The target is a RelE/ParE family toxin of a type II toxin-antitoxin system, from the Terrabacteria group: MRRVSFCEEARAEFDEALAFYTAERVSLGEAFVAAVESATQRAQRHPESAPVIRGRVRWMHVERFPFSVFYSLVDDSIRVLAVAHERRRPFYWFSRR

The starting binder is a nanobody (VHH): QVQLQESGGGLVQAGGSLRLSCKASGIILRDIRTTWYRQAPGKERELVALINLGGHTGTVDSVKGRFTISRDNVQNTVYLEMNNLKPEDTAVYYCNALDFRRSRDYWGQGTQVTVSS

Modelled complex:
């Protein structure tokens, strides 16, 4: 199974969203974690099935949440560049590594 | 039943303009992400432009300054204004709408754009 790693900014985005949902309700925070994990697992199994959005970056929707996971393939590993709210400006993450 | 219907494609000379439309029924486009993709023969489908829930838009570098995406919430329609068209813009253009609540996206049938020199 391909490794998954988060860049520093993507980790921060994930942690911030998790904190927000957990403050609303602990079970909502748990659901968010599970949905992000499900998105990364789908990318691990079928990395090229998701559409390319810019350069070599692909995206995977986080089920039932207004977020998407943006990732690239690096040496057969999944590199998560963003855990982005759908209201954010498109491509704001494009310089990330 | 959700339907996306693209229109506005056709044959145009280089330097010309077209406006593509993506009219939706069964889904409200103001509350979702809508994306224009294109696919040339023998190539992967590629993103061209998108408009998100907040009304922010993005275009890929190859069409920046030439293509503009917009949304008409009354008509439930997303447009792609294409100016200064080039032969490399020749492709079938597809509209995609993501319903994140159902975790499902929808595709239109595509509309052909052909740019001659």
């Amino acid at each position: 199974m391909r490794r998954v790693s988060f860049c520093e900014e993507a980790r921060a985005e994930f942690d911030e969203a998790l904190a927000f949902y957990t403050a609303e309700r602990v079970s909502l925070g748990e659901a968010f974690v599970a949905a992000v994990e499900s998105a990364t697992q789908r990318a691990q199994r079928h990395p090229e099935s998701a559409p390319v959005i810019r350069g070599r970056v692909r995206w995977m929707h986080v089920e039932r949440f207004p977020f998407s996971v943006f990732y690239s393939l690096v040496d057969d590993s999944i590199r998560v560049l963003a855990v982005a709210h759908e209201r954010r400006r498109p491509f704001y993450w494009f310089s990330r590594r | 039943q959700v339907q996306l219907q693209e229109s506005g494609g056709g044959l145009v000379q280089a330097g010309g303009s077209l406006r593509l439309s993506c009219k939706a029924s069964g889904i409200i486009l103001r509350d979702i992400r809508t994306t224009w993709y294109r696919q040339a023969p023998g190539k992967e489908r590629e993103l061209v432009a998108l408009i998100n829930l907040g009304g922010h838009t993005g275009t890929v570098d190859s069409v920046k300054g030439r293509f503009t995406i917009s949304r008409d919430n009354v008509q439930n329609t997303v447009y792609l204004e294409m100016n200064n068209l080039k032969p490399e813009d020749t492709a079938v253009y597809y509209c995609n709408a993501l319903d994140f609540r159902r975790s499902r996206d929808y595709w239109g049938q595509g509309t052909q754009v052909t740019v001659s020199s």

The site on the toxin combines strand residues, including Trp59, His61 and Ser68, with loop segments at Pro51 to Arg54, Val62 to Pro66 and Glu86 to Phe91. The nanobody's CDR3 lies against the toxin's His61 and the loop after it, CDR2 follows the Glu86 to Phe91 segment, and the framework meets the Pro51 loop. Both chains are numbered sequentially, without an antibody numbering scheme. All structures and binding effects described here are computed rather than measured. Each variant carries substitutions in the nanobody and is compared with the reference, the best design up to that point.

The first variant, L98F in CDR3, is predicted to leave binding about the same. Leu98 packs against the toxin's His61, and phenylalanine does likewise. An aromatic ring alone seems to offer no advantage here, and the starting design remains the reference.

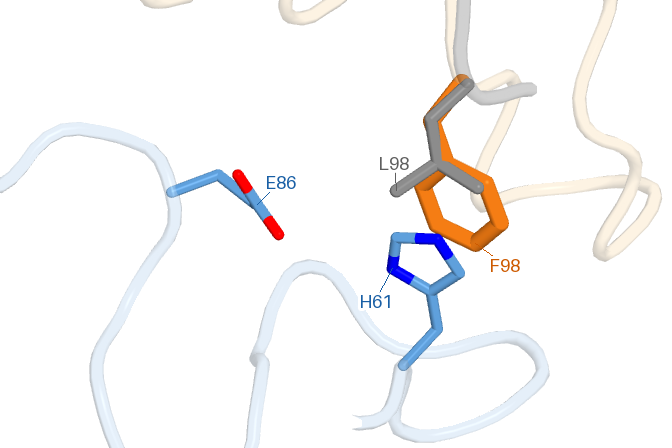
L98F with the toxin's His61 and Glu86, showing the old side chain in gray, the new one in orange and the target residues in blue. Dashes in these pictures mark polar contacts in a single prediction; only those that persist from model to model count as bonds in the text.

G58L, in CDR2, is predicted to impair binding greatly. Gly58 only grazes the toxin's Pro90 and Phe91, and with leucine in its place no reliable complex is obtained. Glycine may allow a close approach or a backbone shape that leucine disturbs, but there are no new contacts from which to judge.

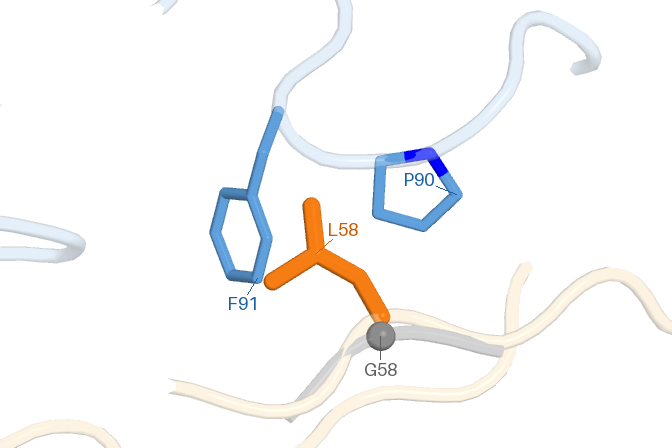
G58L overlaid on the reference pose, with the toxin's Pro90 and Phe91.

A large loss of binding is also predicted for G58F/F100L. In the reference, Phe100 of CDR3 packs against the toxin's His61, Phe65 and Pro66, while its backbone hydrogen bonds to His61 and Arg64. The variant has no dependable binding pose, and the two substitutions cannot be weighed separately.

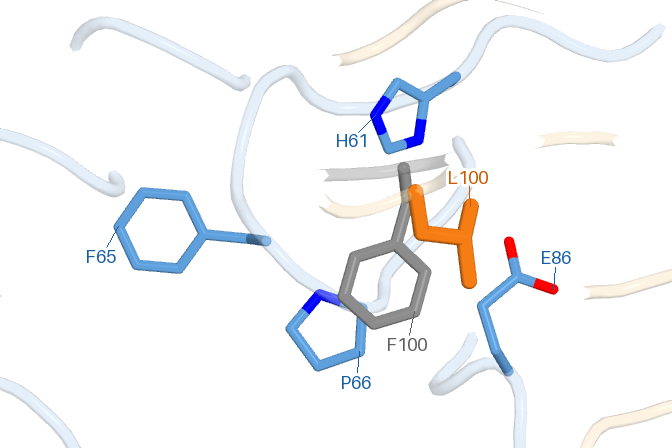
F100L in the G58F/F100L variant, overlaid on the reference pose, with the toxin's His61, Phe65, Pro66 and Glu86.

L98Y is predicted to improve binding and becomes the reference. Tyrosine packs on the toxin's His61 as leucine did. The nanobody's Arg33 gains a hydrogen bond to that histidine, while its Leu50 loses contact with the toxin's Phe91. Since phenylalanine brought no gain, the hydroxyl is the likely difference, perhaps suiting the polar surroundings of the histidine, although it forms no evident hydrogen bond to the target.

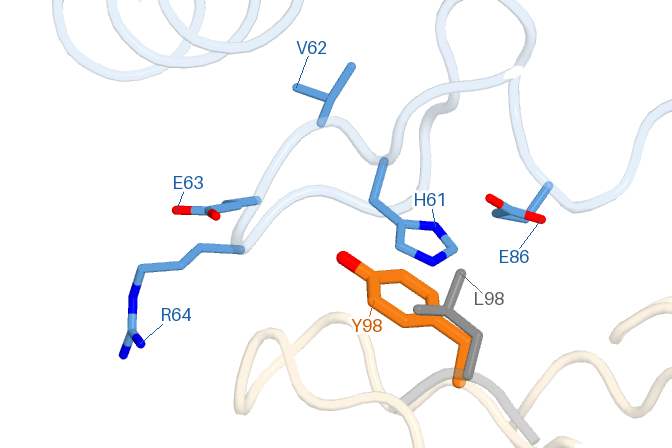
L98Y with the toxin's His61, Val62, Glu63, Arg64 and Glu86.

With D105Y, also in CDR3, the prediction is for impaired binding. Asp105 lies at the fringe of the toxin's His61, whereas tyrosine both packs against it and hydrogen bonds to it. These added contacts do not explain the result. A small, negatively charged side chain may simply suit this spot better.

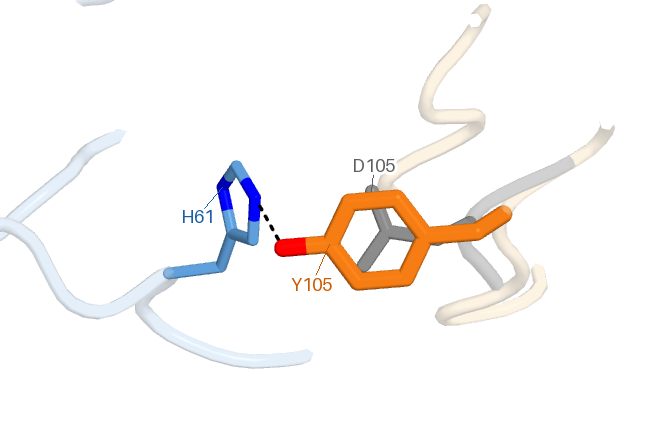
D105Y with the toxin's His61.

F100L on its own is predicted to impair binding. Leucine keeps the contact with the toxin's Pro66 but loses the packing on Phe65 and the backbone hydrogen bond to Arg64. Elsewhere, the nanobody's Tyr37 gains contact with the toxin's Pro51, and its Asn52 stops packing on the toxin's Arg87. The broad phenyl ring probably covers the hydrophobic Phe65 and Pro66 pair better than leucine can.

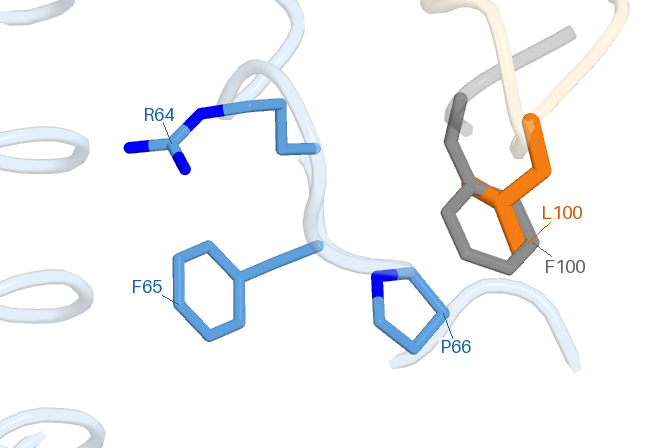
F100L with the toxin's Arg64, Phe65 and Pro66.

R33A, in CDR1, is predicted to impair binding severely. Arg33 packs on the toxin's Trp59, hydrogen bonds to His61 and Ser68, and forms a salt bridge with Glu86. Alanine can reproduce none of the polar interactions, and the variant finds no convincing pose. Their loss is a plausible cause, though this result does not establish that arginine is required.

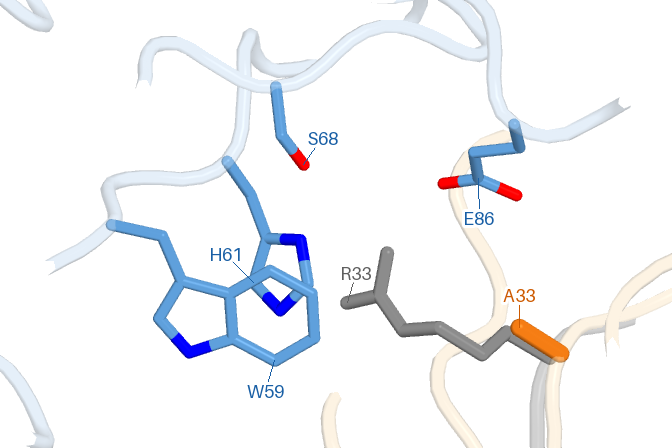
R33A with the toxin's Trp59, His61, Ser68 and Glu86.

Binding is predicted to be impaired by T59H/F100N. At position 59 in CDR2, histidine is as marginal to the toxin's Phe91 as threonine was. Asn100 keeps the backbone bond to the toxin's Arg64 and the contact with Phe65, but gives up Pro66 and hydrogen bonds to Glu86. The nanobody's Arg33 loses its salt bridge to that glutamate and its Leu47 leaves the toxin's Trp59, while its Leu50 regains Phe91. The new polar bond may come at the expense of an existing one, but neither substitution is isolated.

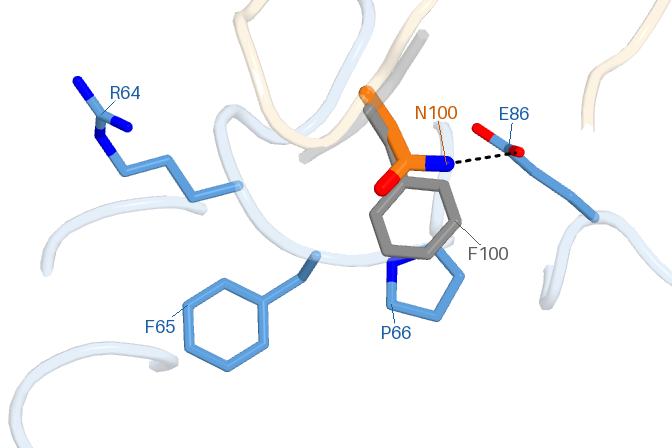
F100N in the T59H/F100N variant, with the toxin's Arg64, Phe65, Pro66 and Glu86.

G58W/F100I is likewise predicted to impair binding. Trp58 packs on the toxin's Pro90 and Phe91, so a large residue can be fitted here and bulk alone does not explain the earlier results at this position. Ile100 touches the toxin's Arg64, Phe65 and Pro66 but lacks the backbone bond to Arg64, and the nanobody's Leu47 again loses the toxin's Trp59. Either substitution could be responsible.

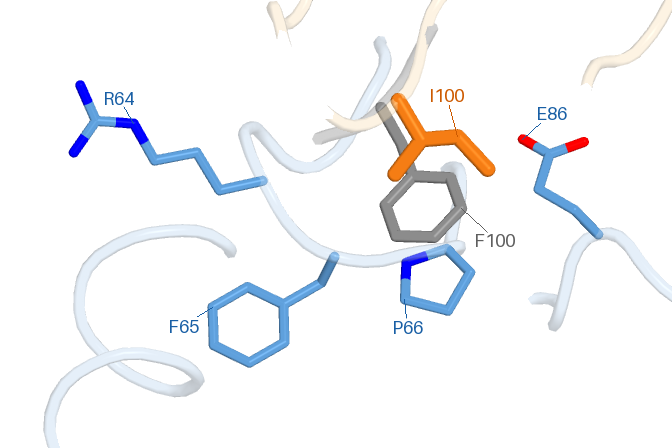
F100I in the G58W/F100I variant, with the toxin's Arg64, Phe65, Pro66 and Glu86.

For R33G/T57R, predicted binding is essentially unchanged, and the L98Y design stays the reference. Gly33 makes no lasting contact with the toxin, and Arg57 in CDR2, like threonine, only skirts the toxin's Pro90. The nanobody's Asn52 loses its bond to the backbone of the toxin's Arg87. In exchange, its Glu44 forms a salt bridge with the toxin's Arg58, and its Tyr37 and Leu50 pack on the toxin's Pro51 and Phe91. These gains may compensate. Arg33 thus appears dispensable in at least one setting, although the contacts do not explain why this pair is tolerated when R33A is not.

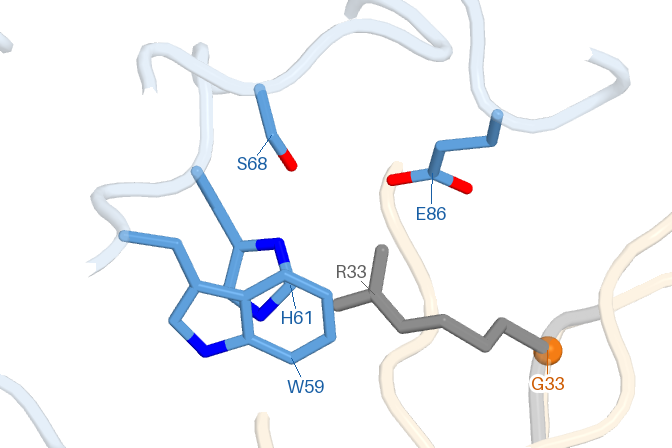
R33G in the R33G/T57R variant, with the toxin's Trp59, His61, Ser68 and Glu86.

N52P, in CDR2, is predicted to impair binding. Asn52 hydrogen bonds to the toxin's backbone at Glu86, Arg87 and Arg88, and packs against Glu86 and Arg87. Proline replaces all this with packing on the toxin's Pro90, and the nanobody's Leu50 regains Phe91. An exposed stretch of backbone offers polar groups that an amide can satisfy and proline cannot, which probably accounts for the loss.

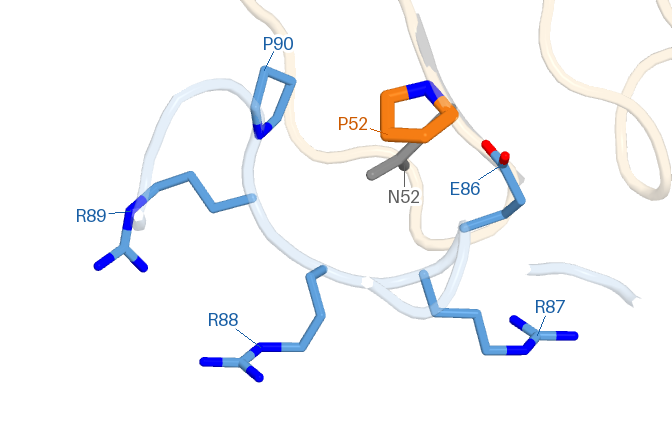
N52P with the toxin's Glu86, Arg87, Arg88, Arg89 and Pro90.

The CDR2 pair G54A/H56Q is predicted to improve binding and is carried forward as the reference. Ala54, like glycine, lies only lightly against the toxin's Arg87. His56 packs on and hydrogen bonds to the toxin's Arg89, and glutamine keeps the packing while directing its bond to the backbone of that residue. The nanobody's Tyr37 and Leu50 gain contact with the toxin's Pro51 and Phe91, while its Asn52 loses the backbone bond to Glu86 and the packing on Arg87. Glutamine may suit the toxin's backbone better and alanine may steady the loop, but the credit belongs to the pair.

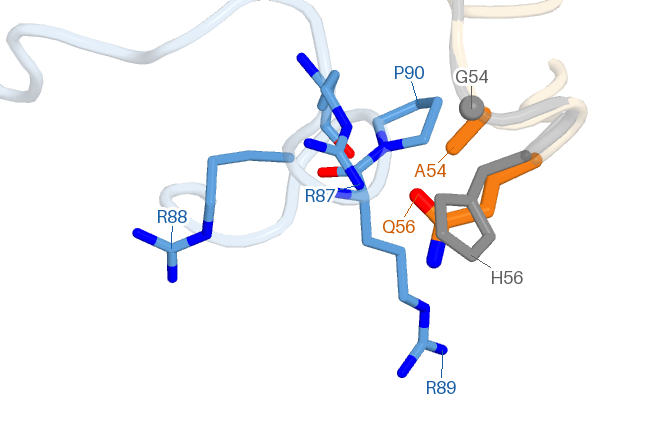
G54A/H56Q with the toxin's Arg87, Arg88, Arg89 and Pro90.

G58V is predicted to impair binding sharply. As with leucine, replacing the glycine beside the toxin's Pro90 and Phe91 leaves no trustworthy pose. Since even a modest side chain is costly, the position may depend on glycine's backbone freedom as much as on its size.

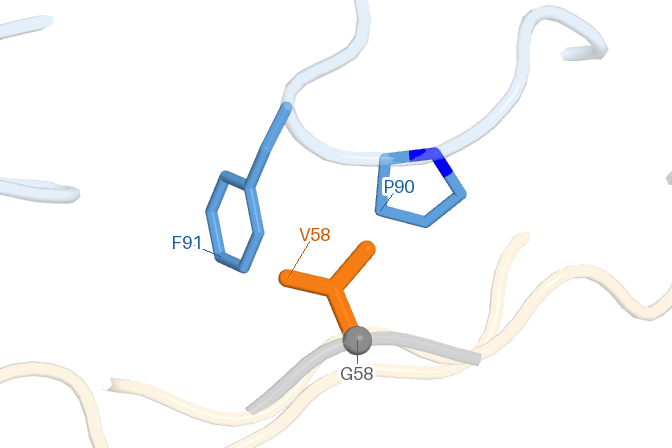
G58V overlaid on the reference pose, with the toxin's Pro90 and Phe91.

Improved binding is predicted for T57L, which becomes the reference. Leucine has no more contact with the toxin's Pro90 than the faint one made by threonine. The changes appear nearby, where the nanobody's Leu53 gains a backbone-to-backbone hydrogen bond with the toxin's Glu86 and its Ala54 now packs on the toxin's Arg87. The benefit therefore seems indirect, arising from the way CDR2 sits against the target.

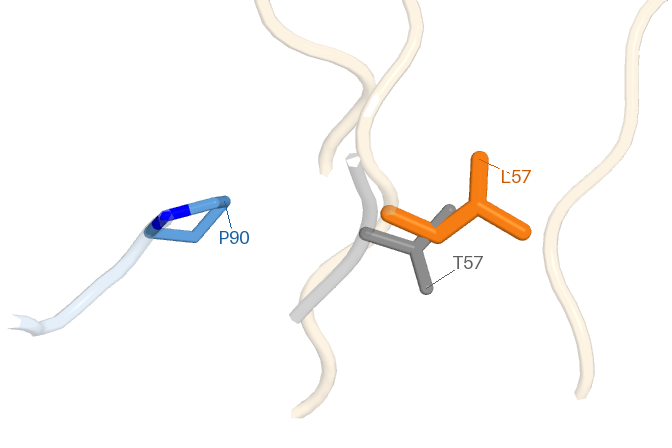
T57L with the toxin's Pro90.

Y98F is predicted to impair binding greatly. Tyr98 packs on the toxin's His61, and removing just its hydroxyl leaves the complex without a reliable pose. This agrees with the earlier preference for tyrosine over phenylalanine, although the contacts do not account for the size of the effect.

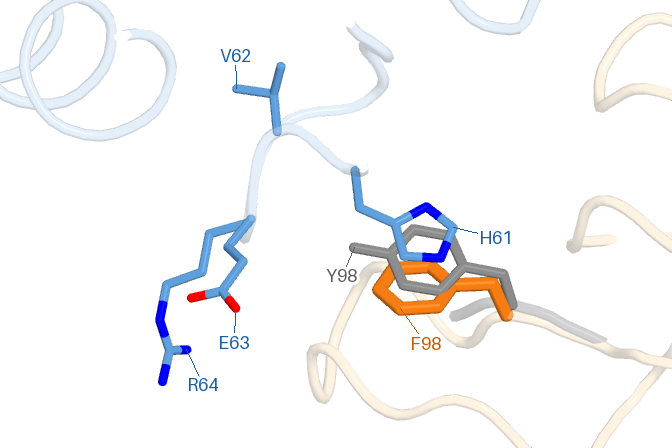
Y98F overlaid on the reference pose, with the toxin's His61, Val62, Glu63 and Arg64.

S103Y, in CDR3, is predicted to impair binding. Ser103 packs on the toxin's Glu63 and hydrogen bonds to the backbone of Arg64. Tyrosine packs on both residues but loses the bond. The short serine presumably holds its hydroxyl at the right distance from the backbone, and extra surface contact does not make up for it.

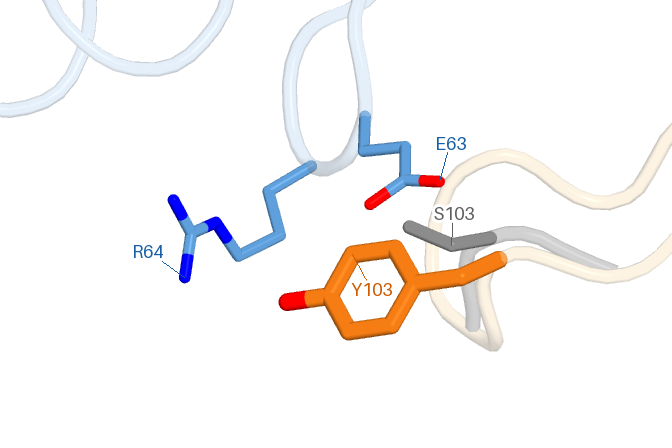
S103Y with the toxin's Glu63 and Arg64.

Y98I is predicted to impair binding by a wide margin. Isoleucine still packs on the toxin's His61, but the nanobody's Arg33 and Asp105, both hydrogen bonded to that histidine in the current reference, lose those bonds. Taken with the leucine and phenylalanine results, this suggests that tyrosine supports a polar network around the histidine that purely hydrophobic residues sustain less well.

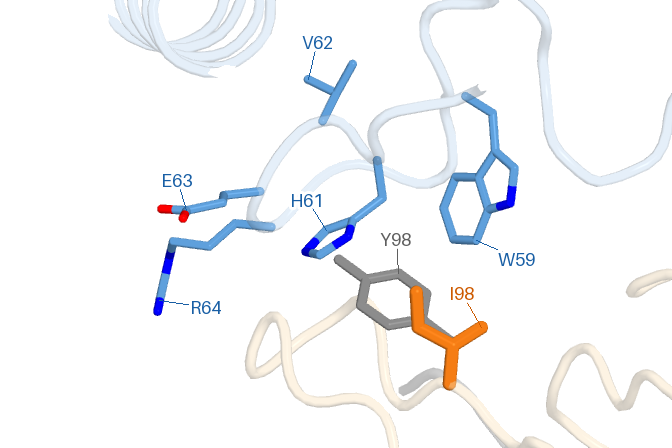
Y98I with the toxin's Trp59, His61, Val62, Glu63 and Arg64.

A54G/Q56H restores the original residues at both positions and is predicted to impair binding. Gly54 loses the packing on the toxin's Arg87. His56 bonds to the toxin's Arg89 and packs on it and Pro90, but gives up the bond to the Arg89 backbone. The nanobody's Asn52 regains its bond to the toxin's Glu86 backbone and its Leu53 packs on Arg87, while its Leu50 loses Phe91. The alanine and glutamine pair is thus favored with Leu57 present too, though their separate contributions remain unknown.

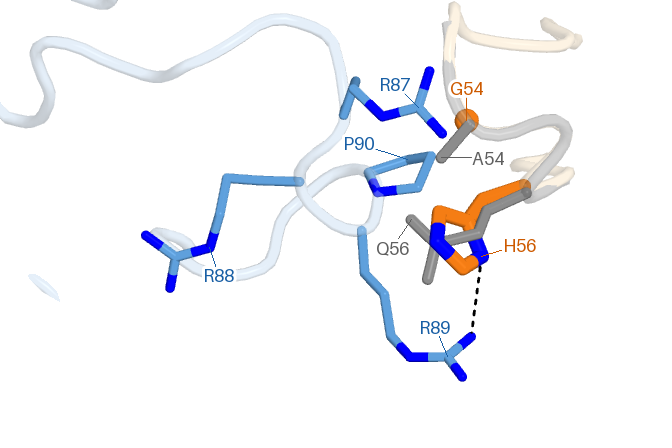
A54G/Q56H with the toxin's Arg87, Arg88, Arg89 and Pro90.

The best design overall carries G54A/H56Q/T57L/L98Y. It is predicted to bind far better than the starting nanobody, with moderate confidence in the modelled interface.

Its sequence is: QVQLQESGGGLVQAGGSLRLSCKASGIILRDIRTTWYRQAPGKERELVALINLAGQLGTVDSVKGRFTISRDNVQNTVYLEMNNLKPEDTAVYYCNAYDFRRSRDYWGQGTQVTVSS

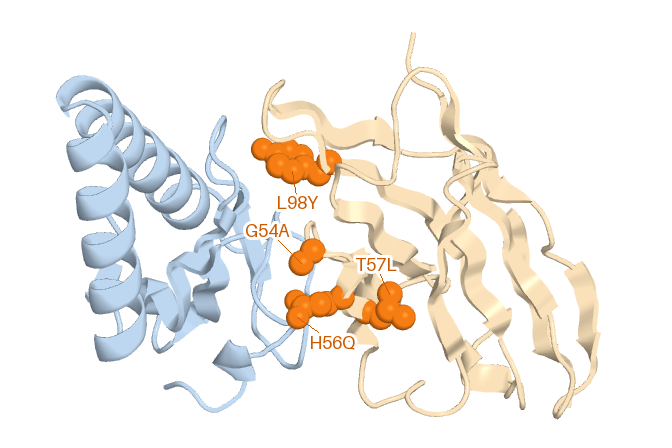
The final complex, with the toxin in pale blue, the nanobody in pale orange and the side chains that differ from the start as orange spheres.

Against this toxin, the predictions favor a binder that surrounds His61 and hydrogen bonds to the backbone of the neighboring loops. In CDR3, they favor tyrosine at 98 against the histidine with aspartate at 105 nearby, phenylalanine at 100 over the toxin's Phe65 and Pro66, and serine at 103 for the backbone of the toxin's Arg64. In CDR2, they favor the amides Asn52 and Gln56 along the toxin's Arg87 to Arg89 backbone, with alanine at 54 accompanying the glutamine, leucine at 57 and glycine at 58. Arginine at 33 is the safer choice for engaging the toxin's Trp59, His61, Ser68 and Glu86, although one double substitution does without it. The framework adds packing through Tyr37 and Leu47, and salt bridges from Glu44 and Asp61 to the toxin's Arg58 and Arg54, none of them tested by substitution. The predictions disfavor hydrophobic side chains at 58, purely hydrophobic residues at 98, and the exchange of hydrogen bonds to the toxin's backbone for additional packing.